# Substitutions in a minibinder against a rosid bHLH protein

The target was a bHLH domain-containing protein from rosids.

Target sequence: MEVSRCKEMSGEKLRRRRRRSVRRKVKKLQRLIPGGRGLQPDRLFLRTADYILHLRLQMGILLYAVTMLKSLTLRQI

Starting binder: MKKDEESFEKKFKKFEEKVEKALKEIDEMRKKIVKQADEIIKEVKEGRLSPVYMLKLLAMVYEIKKANAKLGDIAIELFRKVFGDDEEEEEEE

Predicted complex (target, then binder):
Amino acid sequence: MEVSRCKEMSGEKLRRRRRRSVRRKVKKLQRLIPGGRGLQPDRLFLRTADYILHLRLQMGILLYAVTMLKSLTLRQI
Amino acid sequence: MKKDEESFEKKFKKFEEKVEKALKEIDEMRKKIVKQADEIIKEVKEGRLSPVYMLKLLAMVYEIKKANAKLGDIAIELFRKVFGDDEEEEEEE
């Protein structure tokens, strides 16, 4: 009975902590993601996903380039 | 509404997990690029390439390493500053 109340109060503090953590992370994303300022969370998540896909594409281009250069080096032309 | 807040927190957690996984994949690509670039540098230094061709190849490899580091730093900063565990317990400010 009192243990149940203490558990409930502890759970509420944990939920508030999670909410604060999520709000902070959303604010950080809005600042870090290009075009993220002022976006609602749903749009922010889409913009973040697009940004990460862009980074991955650029890295893939670099990986392709270095792989091609390694092939040229092995041929020793 | 309480239900709406819990739904958003679950949505954010799923999103966070997907982003973290994607950033880890990018980091693996970064490591592969560094490894291959360093192998090329070693082969050029030990190789039998003409001096002019050797210099051009090293210049291109260096530019790839530079771009890779810039992109890798962006991914690391995003991961560390937004999704890192350094949020610590209860401290808000």

Nothing was measured in a lab, so every structure and effect described here is a computed prediction.

## Mutant 1

F15L shrank a side chain in the binder's first helix that lay against target L29, F45 and T48. K81I replaced a second-helix lysine that touched target L32 and made a backbone hydrogen bond with K28.

The pair was predicted to impair binding severely, and the starting design remained the baseline. No reliable pose emerged, but leucine may have been too small for that largely hydrophobic patch.

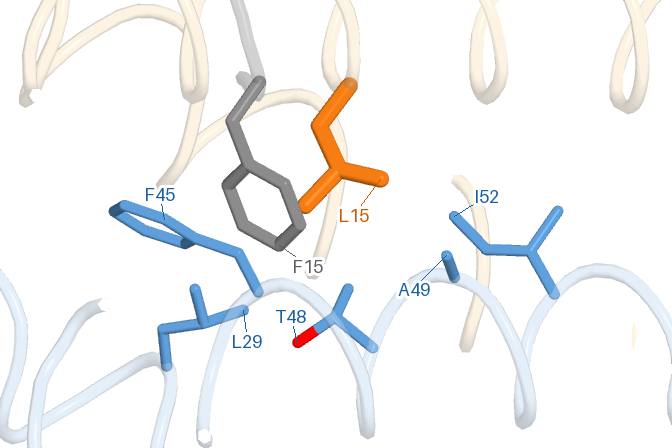
F15L beside target L29, F45 and T48, with the old side chain gray, the new one orange and target residues blue. These views use one predicted model apiece and draw its polar contacts as dashes; some don't hold up in repeat predictions, and the text doesn't count them.

## Mutant 2

E16I removed a first-helix salt bridge to target K25, while E89Y changed a tail residue that grazed target R17.

The modelled interaction became much weaker. The binder could not be placed with confidence, leaving no contacts to explain why.

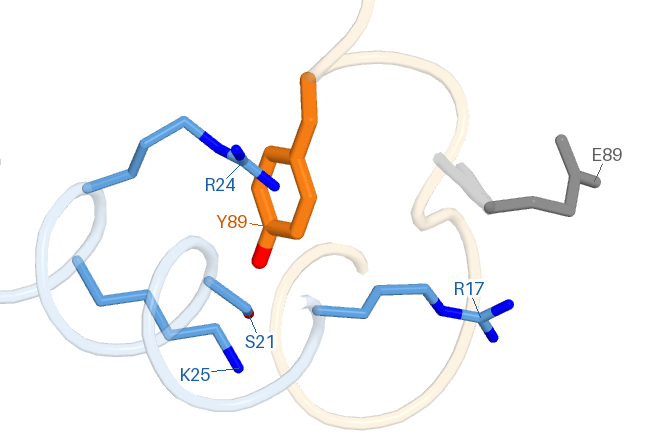
E89Y with target R17, S21, R24 and K25.

## Mutant 3

In the first helix, E9Y, E39Q and E43A replaced glutamates that respectively brushed target R15, R18 and R19, paired with K70, and touched T73. L71R replaced a second-helix leucine resting on target Q58 and M59.

The modelled interface deteriorated sharply. In a shifted pose, Y9 met target R18 and V22, Q39 hydrogen-bonded to target K70, and A43 lost contact. R71 moved to target P34 and Y51, perhaps because its charge suited the leucine's site poorly.

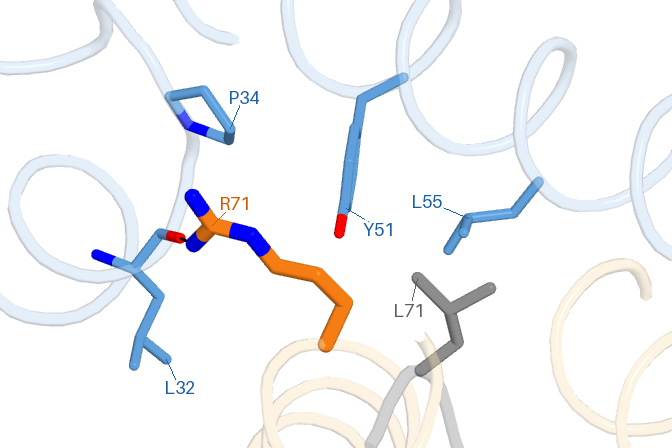
L71R with target L32, P34, Y51 and L55.

## Mutant 4

F12Y added a hydroxyl to a ring nestled among target V22, K25, V26 and F45. E25K reversed a charge paired with target R56, M29Y altered a contact with target M59, and E77L changed a residue skimming target L32.

The set was computed to be highly unfavorable. The binder shifted, Y29 only grazed target R56, and the other new residues held no steady contact. The cost of burying a hydroxyl and repulsion from R56 were plausible causes.

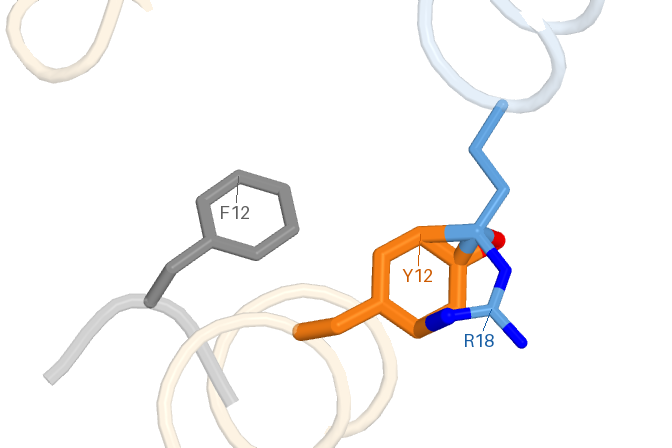
F12Y with target R18.

## Mutant 5

K11Y replaced a lysine that paired with target D42 and leaned on F45. R30H, L57M and I74T changed residues lying respectively on target M59, on L69, and on Y51 and L55.

Predicted binding was greatly impaired. Y11 kept only target F45, H30 lost contact, M57 touched target V66 and L69, and T74 moved to target L32. Losing both a salt bridge and hydrophobic packing probably contributed.

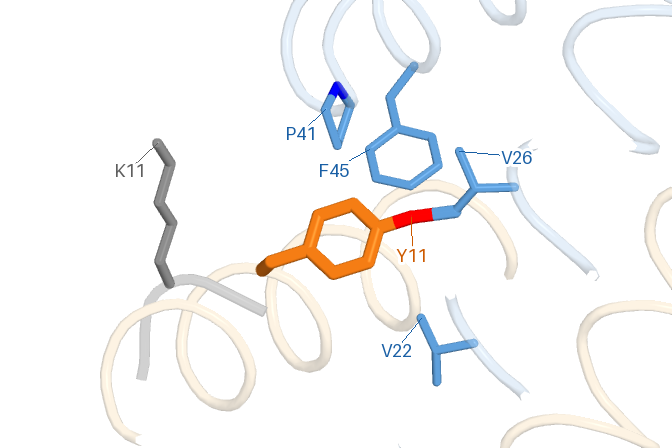
K11Y with target V22, V26, P41 and F45.

## Mutant 6

K11R kept the positive charge facing target D42 and F45, while I40A trimmed a first-helix contact with target L69 and K70.

The modelled interaction was essentially unchanged, and the baseline stayed. R11 only brushed target D42, and A40 retained target K70. New contacts from binder K32 and I33 to target L63 and M59 may have offset the losses.

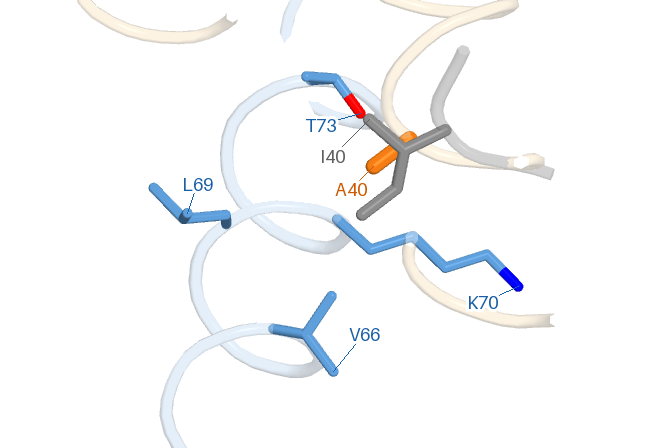
I40A with target V66, L69, K70 and T73.

## Mutant 7

E87W and E92Q altered the binder's acidic tail, where E87 grazed target R24 and E92 formed a salt bridge with target R20.

The pair was computed to be about neutral and was not kept. Neither new residue held a steady contact, suggesting that this tail salt bridge contributed little.

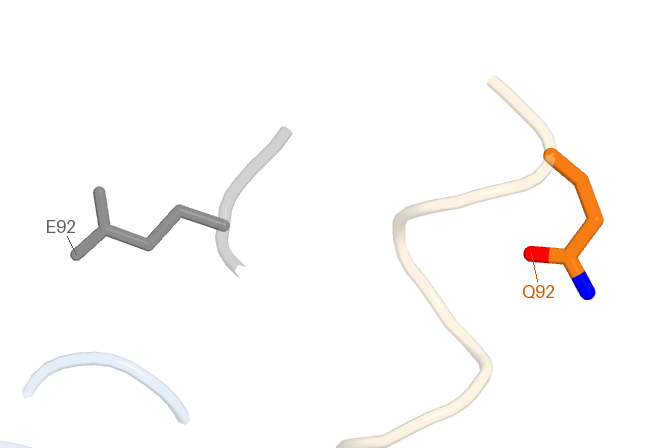
E92Q, with no target residue near enough to draw.

## Mutant 8

F12L removed the ring contacting target V22, K25, V26 and F45, and Q36T shortened a residue that touched target V66 and hydrogen-bonded to T67. A22P and E87G changed light contacts with target I52 and R24, respectively.

The modelled interface deteriorated badly, with no dependable pose. Proline probably disturbed the first helix, and losing the ring may have added to the damage.

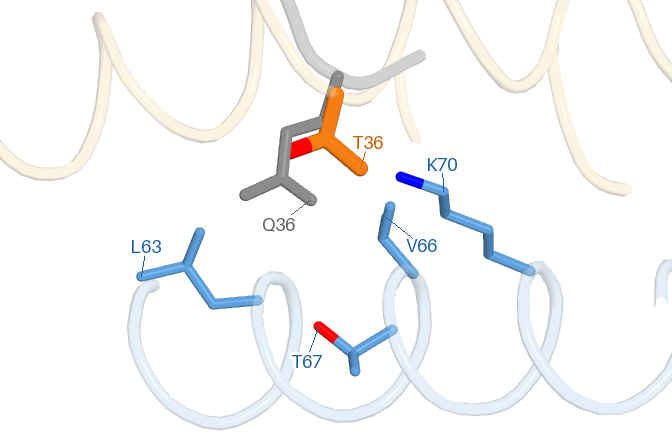
Q36T with target L63, V66, T67 and K70.

## Mutant 9

F15D put an acid where the ring had met target L29, F45 and T48, and L71Y enlarged the residue on target Q58 and M59. Outside the helices, L49M and E92N changed the partners of target Q76 and R20.

This combination was computed to be very unfavorable. The binder adopted a different pose, with D15 on target F45, M49 on target L69, Y71 on target L32, and N92 free. A charge in the hydrophobic patch was a likely cause.

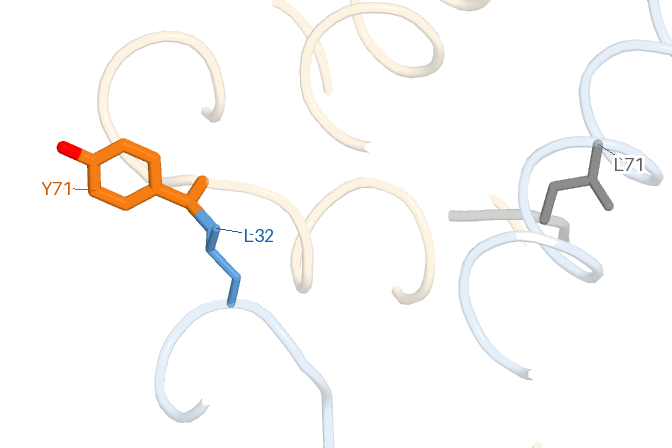
L71Y with target L32.

## Mutant 10

V19W enlarged a first-helix residue resting on target I52, and I26D made an acid of one lying against target R56 and M59.

The modelled interaction weakened drastically, and no trustworthy pose was found. Tryptophan may have crowded the interface, while aspartate would be costly to bury against methionine.

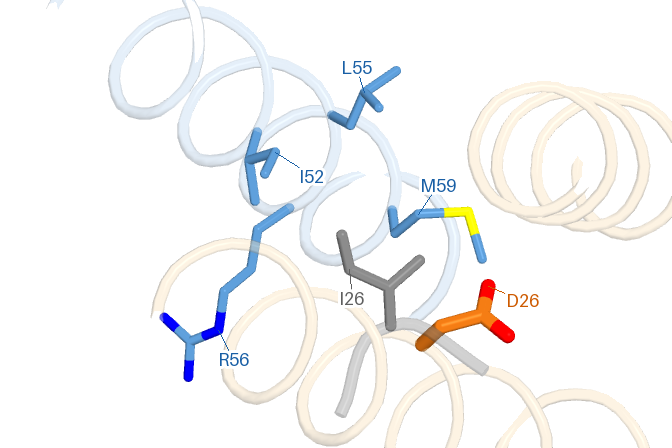
I26D with target I52, L55, R56 and M59.

## Mutant 11

R30K and L71T changed two partners of target M59, the latter also touching Q58. V82I enlarged a second-helix residue on target L29, and E92I removed the salt bridge to target R20.

Together they were predicted to impair binding heavily. Without a reliable pose the cause was uncertain, though small, polar threonine may have replaced leucine poorly.

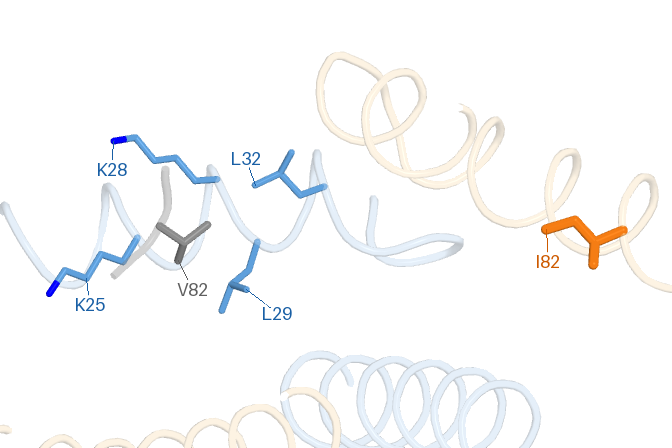
V82I with target K25, K28, L29 and L32.

## Mutant 12

Along the first helix, F8I replaced a ring on target V22, P41 and F45, and E16S removed the salt bridge to target K25. K32R changed a residue grazing target L63, and E43L one touching target T73.

The modelled interface improved, and this mutant became the baseline. I8 retained target V22 and P41, S16 made no steady contact, R32 settled on target L63, and L43 reached target T73, L74 and I77. Binder E9 also engaged target R18 and R19. Wider hydrophobic coverage of the target's C-terminal end plausibly helped, although no substitution was tested alone.

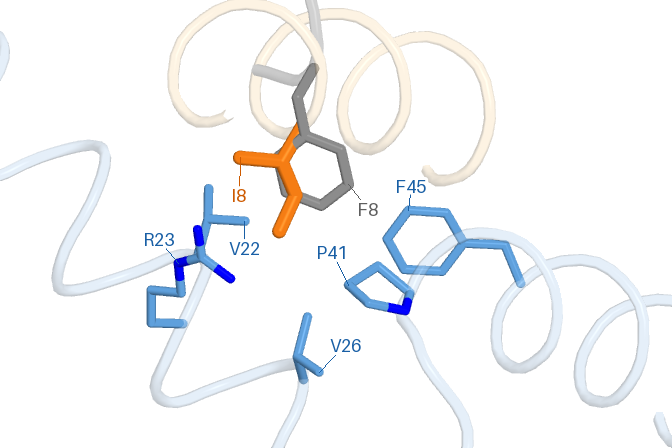
F8I with target V22, V26, P41 and F45.

## Mutant 13

Q36V replaced a glutamine that now touched target V66 and hydrogen-bonded to K70. In the second helix, Y53E, I74T and E77D changed residues resting respectively on target Q76, on Y51 and L55, and on L32.

The modelled interaction was far weaker than the new baseline's, with no credible pose. Every replacement was smaller, so lost packing was a reasonable suspect.

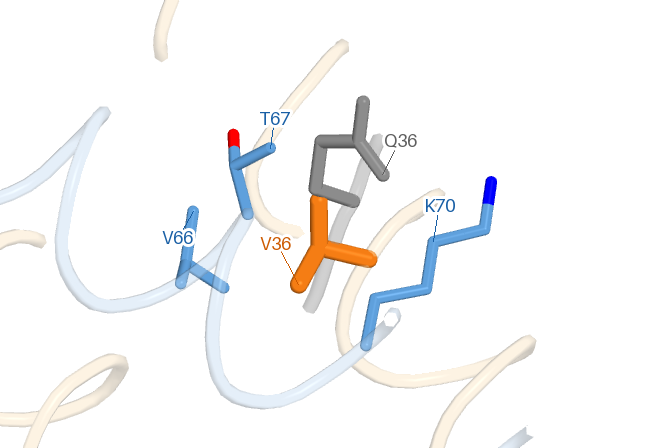
Q36V with target V66, T67 and K70.

## Mutant 14

F12H changed the ring on target V22, K25 and F45, and Y53K the ring on target Q76. V82I altered a residue touching target L29 and sharing a backbone hydrogen bond with K25. D85P affected a tail position with no steady partner.

The set was computed to be strongly unfavorable, and the binder's placement was uncertain. Histidine may have been too polar for the site phenylalanine had filled.

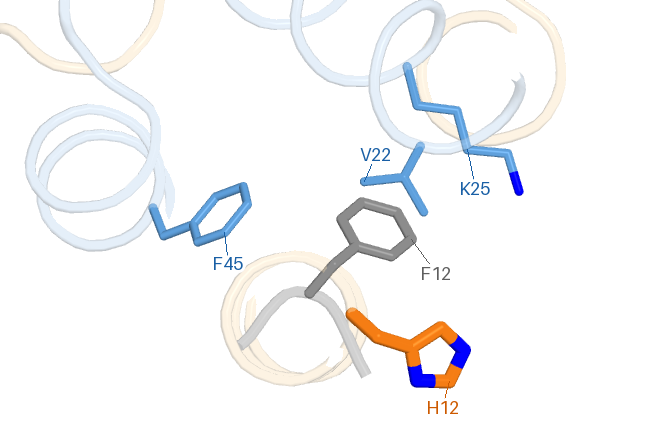
F12H with target V22, K25 and F45.

## Mutant 15

E25D shortened the acid paired with target R56, while K81M removed the charge from a residue lying on target K28 and L29.

The modelled interface deteriorated greatly, leaving no reliable pose to inspect. Aspartate might have fallen short of the arginine, but either substitution could have been responsible.

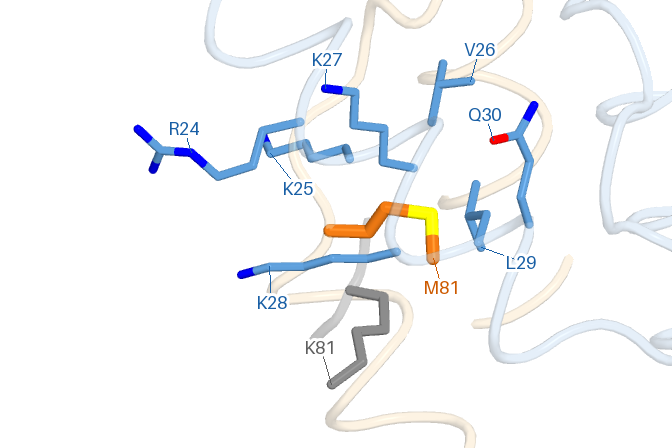
K81M with target residues R24 through Q30, including K28 and L29.

## Mutant 16

A22T enlarged a first-helix residue that scarcely reached target I52. V82I added a carbon to the residue contacting target L29 and K25.

The pair was predicted to improve binding and joined the baseline. T22 lay against target I52 and R56, while I82 kept valine's contacts. Binder V19, L49 and G84 gained contacts with target A49, I77 and K25, respectively. Threonine may have filled a small gap, though its effect was not isolated. The earlier losses involving V82I probably arose from the accompanying substitutions.

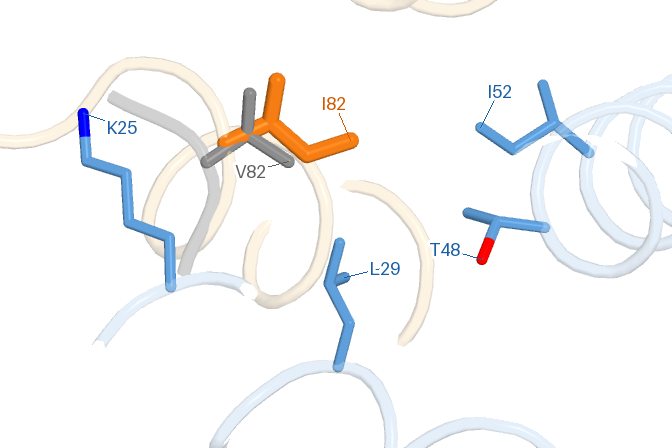
V82I with target K25, L29, T48 and I52.

## Mutant 17

E5Q changed a residue that by now had no steady partner. L23W, R32W and E77F placed large rings at positions touching target I52, L63 and L32, respectively.

The modelled interaction became much weaker, so the baseline stood. The pose shifted: Q5 grazed target R15 and R19, W32 kept target L63, and W23 and F77 lost contact. Binder I8, F15 and V19 each lost a partner too, suggesting that the added bulk unseated the first helix.

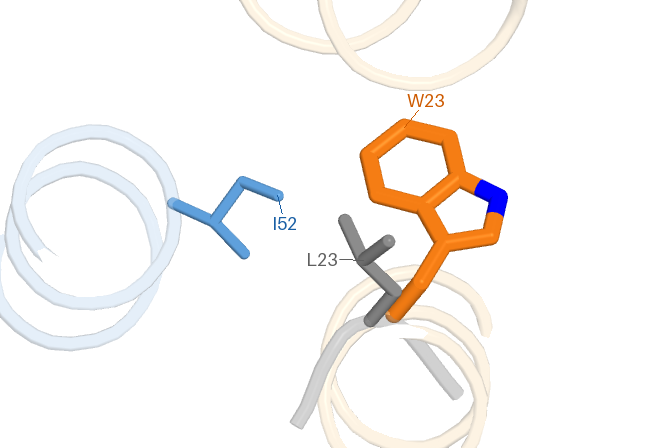
L23W with target I52.

## What the predictions favored

The best design was mutant 16, carrying F8I, E16S, A22T, K32R, E43L and V82I. Its interface was confidently modelled, and its predicted interaction was far stronger than the starting design's.

Final binder: MKKDEESIEKKFKKFSEKVEKTLKEIDEMRKRIVKQADEIIKLVKEGRLSPVYMLKLLAMVYEIKKANAKLGDIAIELFRKIFGDDEEEEEEE

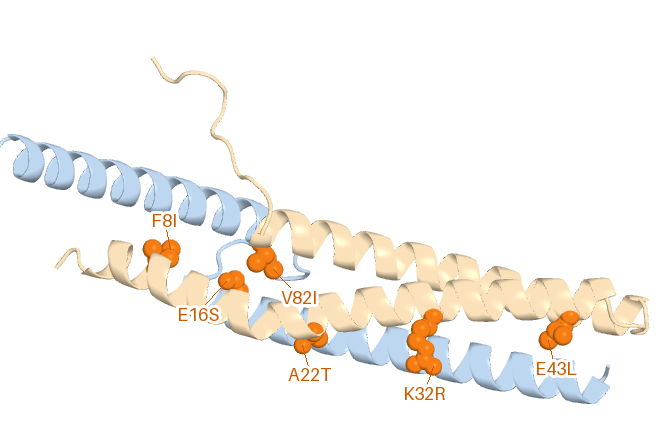
The final complex, with the target pale blue, the binder pale orange and side chains that differ from the start as orange spheres.

The predictions favored a long hydrophobic face spread over two binder helices. On the first, F12 and F15 covered the patch around target F45, V19 and L23 met target I52, and I26, M29 and I33 followed the target helix from L55 to V66. On the second, L71 and I74 covered target Y51, L55, Q58 and M59. At the edges, binder K11, E25 and E39 paired with target D42, R56 and K70, and binder Q36 supplied a hydrogen bond.

Gains came with modest extensions of packing: leucine at binder position 43, arginine at 32 and threonine at 22. Isoleucine was accommodated at 8 and 82, and the salt bridges from binder E16 and E92 appeared dispensable.

Because substitutions always came in groups, the rules for single positions are inferences. On the binder, the predictions favored keeping phenylalanine at 12 and 15, glutamate at 25, glutamine at 36, leucine at 71 and isoleucine at 74. They argued against new charges in the hydrophobic face, proline within a helix, and tryptophan opposite target I52.